The target was a DUF2591 domain-containing protein from Alcanivorax.

Target sequence: MTKRIAIAELEGVALDWAVAEAEGLERIESQPPLIRHWLDQYGTPMSGTWCPTEDWSQCGPLMDEHLYRIDKPVNGDKCWAQTHDMKTIQGGPNRLIAACRAIVAAQNPSGFVDVPDELVEGE

Starting nanobody, numbered sequentially along the chain: QVQLVESGGGLVQSGDSLRLSCTASGRISDFLMVGWYRQAPGKRRELVADIFRDGSIDYADSVKGRFTISRDNTKDTVYLQMNSLKPEDTAVYYCNAFDDETNVNYWGKGTQVTVSS

Folding the sequences together gives this model.
Amino acid sequence: MTKRIAIAELEGVALDWAVAEAEGLERIESQPPLIRHWLDQYGTPMSGTWCPTEDWSQCGPLMDEHLYRIDKPVNGDKCWAQTHDMKTIQGGPNRLIAACRAIVAAQNPSGFVDVPDELVEGE
Amino acid sequence: QVQLVESGGGLVQSGDSLRLSCTASGRISDFLMVGWYRQAPGKRRELVADIFRDGSIDYADSVKGRFTISRDNTKDTVYLQMNSLKPEDTAVYYCNAFDDETNVNYWGKGTQVTVSS
Repeated sequence: MTKRIAIAELEGVALDWAVAEAEGLERIESQPPLIRHWLDQYGTPMSGTWCPTEDWSQCGPLMDEHLYRIDKPVNGDKCWAQTHDMKTIQGGPNRLIAACRAIVAAQNPSGFVDVPDELVEGE
Repeated sequence: QVQLVESGGGLVQSGDSLRLSCTASGRISDFLMVGWYRQAPGKRRELVADIFRDGSIDYADSVKGRFTISRDNTKDTVYLQMNSLKPEDTAVYYCNAFDDETNVNYWGKGTQVTVSS
């Protein structure tokens, strides 16, 4: 079961998941299901917890790969990020969330993603 | 549901000036930034200039000193004054506005600028 969520509203584990999907990562099959652990593009378990919305060391390379520019205005306005195609801009309460939303939005022009229910309700 | 409508494009000669206008159907003062992009055939869309809510302005290096962006909040209109036009300025020019409250990024349909040598 999935829930359709506006990318502009994605946060937390749901947003982390959406970024993993955009990057082509696969979830590790387990019982109980792992929420924050993924396989890389070669099928090898990634070390540590996947959380680019909270971890600069994970998000920084993503920003480098996908973003044209990103800003945090000094006047307290929301952060925003723009992808290399120039066409996608997303905002968020911090740079990590803005960047992650922009990366997901560039691959989902409808502005929505279908998120597994356990990631929305378990968050 | 904001619409952006560009006008002022056309065919001009090298060295000429043009002024582009972009009128919004909503209040442009509500946007975090408004600006202009351009895209030539076979090339990527590129930033030309934008102006932020706080009045700060960014220009692409290729147009700095020749182009001036401005806005009139009472008319909900953004302008691009393009002086000393060169053939390499030939492109479709797009108006853009970003609403940071809704995360909606609006684009106009574009206006053609052609600069002949």

Every structure and every change in binding described here came from a computational model rather than from observation.

## Design 1: position 33

Introducing phenylalanine in place of the binder's Met33, in CDR1, left its predicted affinity about unchanged. Methionine had rested against the target's Ile89, and the ring reached Trp80 as well. The binder's Phe98 also met Trp80, while its Arg53 lost a salt bridge to the target's Asp77 and its Asp100 moved away from that like charge. Gains and losses may have cancelled, and the starting design remained the running best.

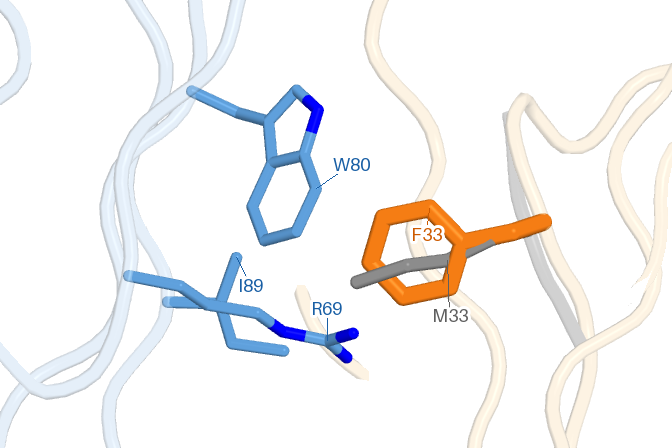
Phenylalanine in place of Met33, with the old side chain gray, the new one orange, and the target's Arg69, Trp80 and Ile89 blue. Each close-up shows one of several predicted models, with close polar atoms joined by dashes; the text follows the consensus of the predictions, so the two can differ.

## Design 2: position 100

With arginine in place of Asp100, in CDR3, the binder was predicted to underperform the running best by a wide margin. Aspartate had sat near the target's Asp77, so reversing the charge might have seemed helpful. Yet the model could not place this variant reliably. The target's Lys78 lay nearby too, and may have disfavored a long, positive side chain.

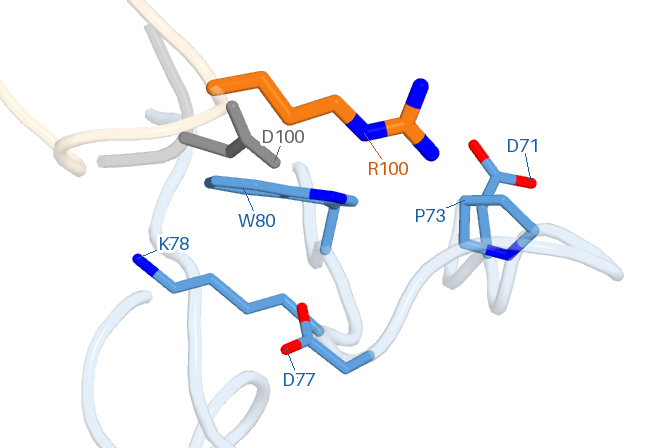
Arginine in place of Asp100, with the target's Pro73, Asp77, Lys78 and Trp80.

## Design 3: position 53

For isoleucine in place of Arg53, in CDR2, the model expected binding to hold. The salt bridge to the target's Asp77 disappeared, and isoleucine found no lasting partner. The binder's Asp100 also left the vicinity of Asp77, so either the bridge was worth little or relief from repulsion offset its loss. The swap was not kept.

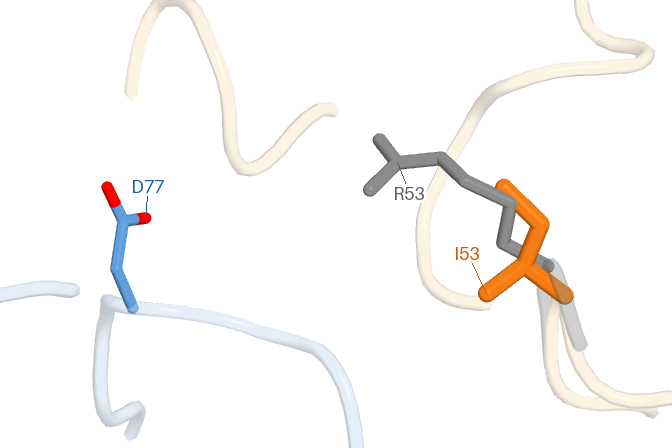
Isoleucine in place of Arg53, with the target's Asp77.

## Design 4: position 105

Tyrosine in place of Asn105, in CDR3, rendered the modelled binder far less sticky toward the target. Asparagine had hydrogen-bonded to the backbone of the target's Lys87 and packed against Ile89. With tyrosine, no dependable binding geometry emerged. Plausibly, a bulky ring could not fit where a small amide had approached the backbone so closely.

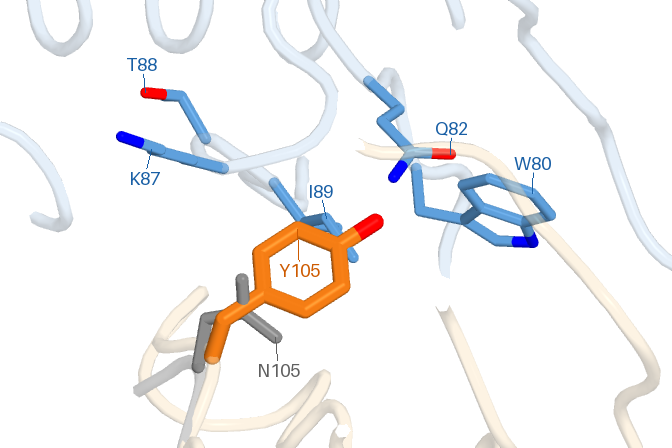
Tyrosine in place of Asn105, laid onto the earlier pose, with the target's Lys87, Thr88 and Ile89.

## Design 5: position 104

With alanine in place of Val104, in CDR3, predicted affinity rose above the running best. Neither side chain made steady contact with the target. Elsewhere, the binder's Phe98 gained the target's Trp80, while the binder's Arg53 and Asp100 disengaged from Asp77. Those shifts had also appeared in the first design without benefit, so the contacts did not explain the gain. Ala104 was carried forward in the new running best.

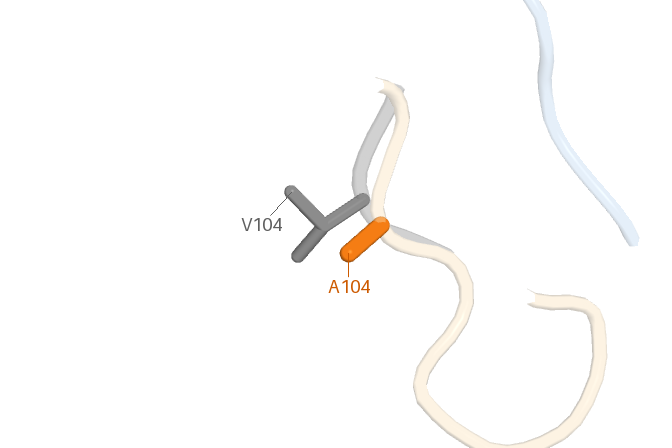
Alanine in place of Val104, with no target residue close enough to be drawn.

## Design 6: position 103

Introducing tyrosine in place of Asn103, in CDR3, decreased the binder's predicted affinity. Asparagine had nestled against the target's Ala8, Gln90 and Gly91, hydrogen-bonding to Gln90 and the Gly91 backbone. Tyrosine still touched Ala8 and Gln90 and added Trp80, but the hydrogen bonds were gone. Aromatic packing apparently could not repay their loss.

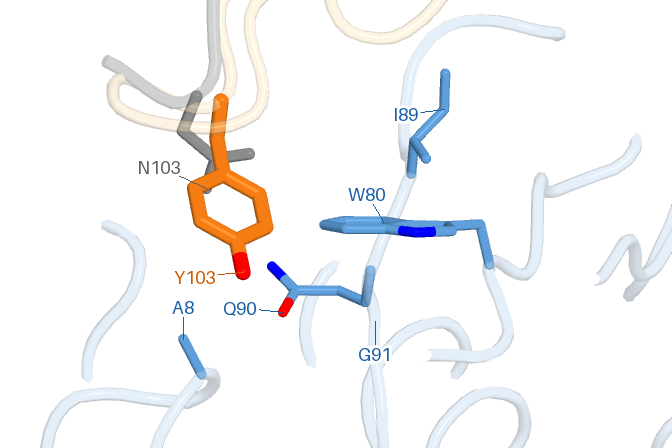
Tyrosine in place of Asn103, with the old binder laid onto the new pose beside the target's Ala8, Trp80, Gln90 and Gly91.

## Design 7: position 98

Set against the running best, arginine in place of Phe98, in CDR3, performed far worse in the prediction. Phenylalanine had lain against the target's Trp80 and Ile89, whereas the arginine variant had no convincing placement. A charged group is costly to strip of water, which probably made it a poor match for this oily patch.

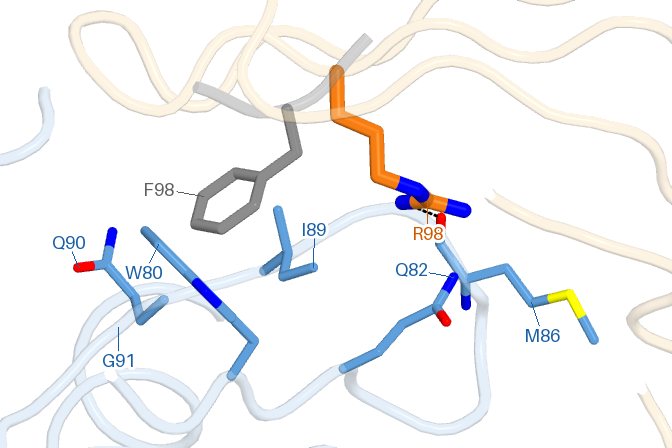
Arginine in place of Phe98, with the target's Trp80, Ile89 and Gln90.

## Design 8: position 96

For isoleucine in place of Asn96, at the base of CDR3, the model expected binding to fall. Both side chains only grazed the target's Ile89. The binder's Asn105 gained a hydrogen bond to the Ile89 backbone, but its Met33 lost contact with the target's Trp80, and its Arg45 stopped packing against Met86 and Lys87. The cost therefore seemed indirect, perhaps from a shift in how the binder sat.

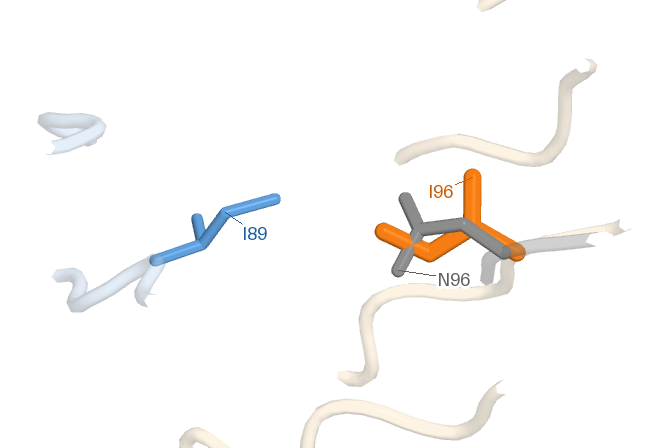
Isoleucine in place of Asn96, with the target's Ile89.

## Design 9: position 103

Threonine in place of Asn103 made the binder much less sticky in the model, which found no trustworthy pose. Threonine is small and polar, but it branches near the backbone and has a shorter reach. Its hydroxyl probably could not reproduce the amide's hydrogen bonds to the target's Gln90 and Gly91.

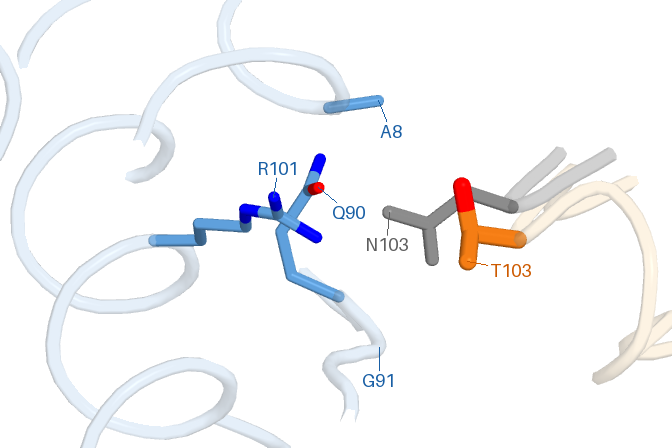
Threonine in place of Asn103, with the target's Ala8, Gln90 and Gly91.

## Design 10: position 103

The variant with glutamate in place of Asn103 sank far below the running best in predicted affinity. Its placement was too uncertain to yield contacts. Glutamate is longer than asparagine, and its carboxylate can accept hydrogen bonds but not donate them, which may have mismatched the site beside the target's Gln90 and Gly91.

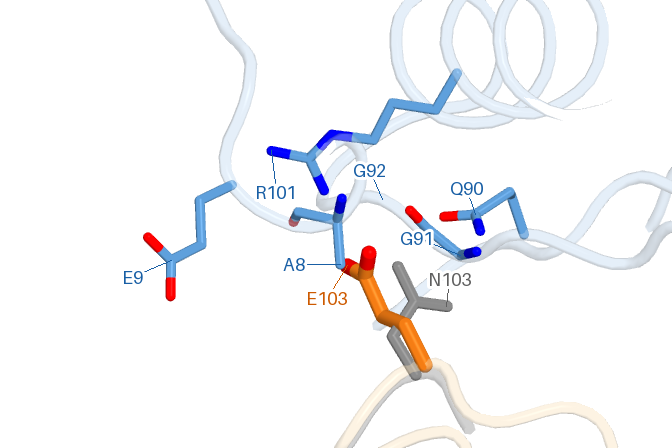
Glutamate in place of Asn103, laid onto the earlier pose, with the target's Ala8, Glu9, Gln90 and Gly91.

## Design 11: position 103

Introducing arginine in place of Asn103 sharply decreased predicted affinity, again without a reliable pose. Arginine donates hydrogen bonds readily, but at the end of a much longer side chain. With aromatic, small polar, negative and positive replacements all faring worse, the site seemed to depend on asparagine's particular reach and amide geometry.

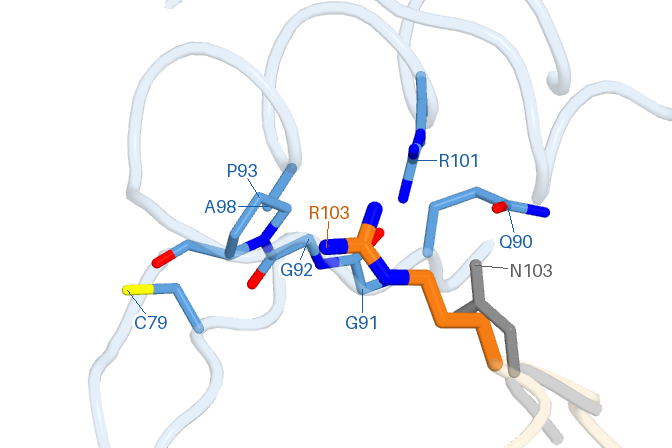
Arginine in place of Asn103, laid onto the earlier pose, with the target's Gln90, Gly91 and Arg101.

## Design 12: position 33

Phenylalanine in place of Met33, now alongside Ala104, was predicted to outperform the running best. In this background methionine had packed against the target's Trp80, while the ring spanned both Trp80 and Ile89. The binder's Glu101 also gained a salt bridge to the target's Lys78, and its Asn103 a hydrogen bond to the backbone of the target's Ala8.

Fuller coverage of the hydrophobic patch may have helped seat CDR3. Since the same swap had been neutral earlier, its value appeared to depend on Ala104. Both were carried forward.

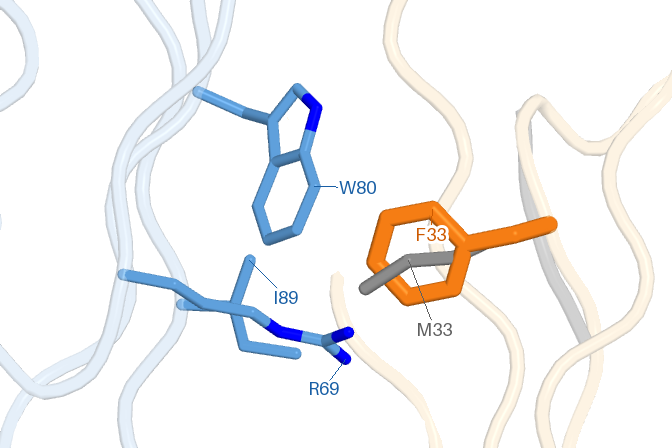
Phenylalanine in place of Met33, with the target's Arg69, Trp80 and Ile89.

## Design 13: position 100

For tryptophan in place of Asp100, the model expected binding to fall steeply. Aspartate had merely brushed the target's Lys78. Tryptophan packed against Gly76 and Lys78, and its backbone hydrogen-bonded to Lys78. These added contacts did not account for the drop, though accommodating so large a ring may have strained the loop.

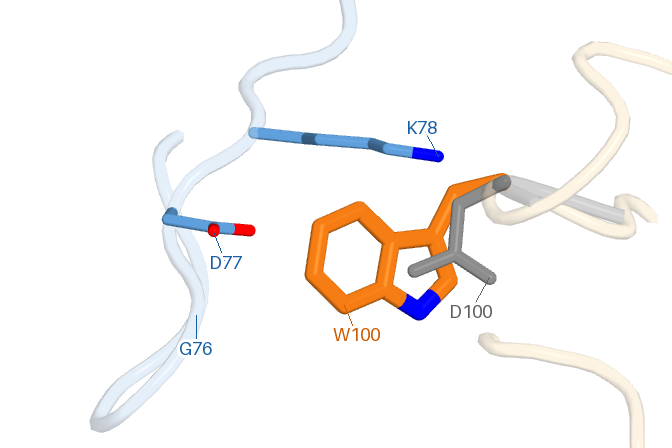
Tryptophan in place of Asp100, with the target's Gly76, Asp77 and Lys78.

## Design 14: position 52

Isoleucine in place of Phe52, in CDR2, left the modelled binder far less sticky. Phenylalanine had packed against the target's Trp80, and without it the complex could not be predicted confidently. Hydrophobicity alone seemed insufficient, perhaps because a branched side chain lacks the broad face that a ring offers tryptophan.

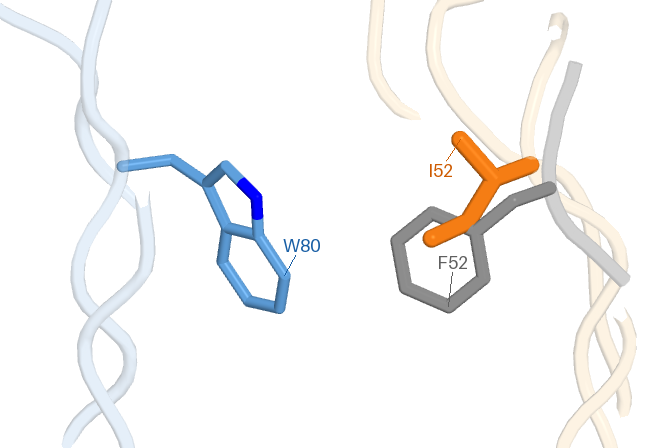
Isoleucine in place of Phe52, with the target's Trp80.

## Design 15: position 98

With proline in place of Phe98, predicted affinity dropped far below the running best. Phenylalanine had covered the target's Trp80, Ile89 and Gln90, and the variant found no secure pose. Like arginine, proline removed the aromatic ring, the likeliest shared cause. It may also have distorted the CDR3 backbone.

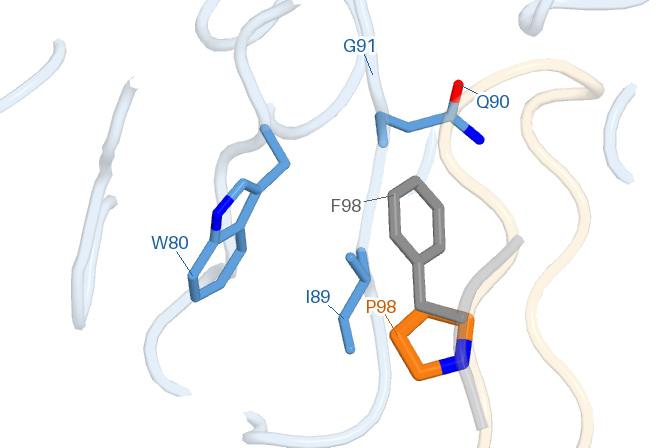
Proline in place of Phe98, laid onto the earlier pose, with the target's Trp80, Ile89 and Gln90.

## Design 16: position 100

Introducing leucine in place of Asp100 increased the binder's predicted affinity. Where aspartate had only skimmed the target's Lys78, leucine packed against both Pro73 and Lys78, although the binder's Arg45 lost contact with the target's Met86. A proline ring and a lysine's hydrocarbon stem offer nonpolar surface, which leucine could plausibly cover without arginine's charge or tryptophan's bulk. The swap was kept.

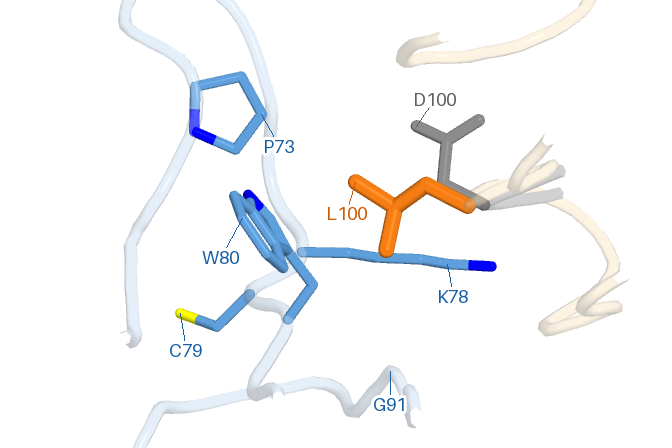
Leucine in place of Asp100, with the target's Pro73, Lys78 and Trp80.

## The overall best design

The best design combined Phe33, Leu100 and Ala104. It was predicted to bind far better than the starting nanobody, with a confidently modelled interface.

Its sequence: QVQLVESGGGLVQSGDSLRLSCTASGRISDFLFVGWYRQAPGKRRELVADIFRDGSIDYADSVKGRFTISRDNTKDTVYLQMNSLKPEDTAVYYCNAFDLETNANYWGKGTQVTVSS

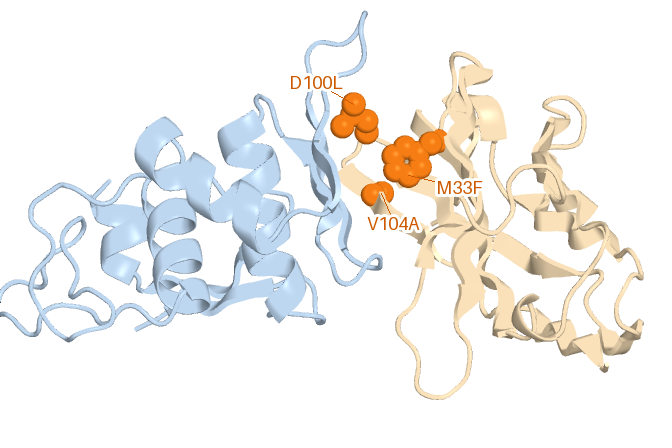
The whole final complex, with the target pale blue, the binder pale orange and the changed side chains as orange spheres.

## What the target wanted from a binder

The predictions favored aromatic rings at binder positions 33, 52 and 98, gathered around the target's Trp80 and Ile89, with Phe33 helping once Ala104 was present. They favored a medium-sized hydrophobic side chain at binder position 100, against the target's Pro73 and Lys78. They also favored the binder's Asn103 and Asn105, whose compact amides reached the target's backbone.

Other polar contacts framed this core, though no swap tested them. The binder's Asp50 and Asp58 paired with the target's Arg69, its Glu101 with Lys78, and its framework Tyr37 and Trp107 hydrogen-bonded to the target.

The predictions argued against removing the binder's rings at 52 or 98, replacing Asn103, or putting isoleucine at 96, tyrosine at 105, or arginine or tryptophan at 100. Side chains that fitted the site were favored over those that simply touched more of it.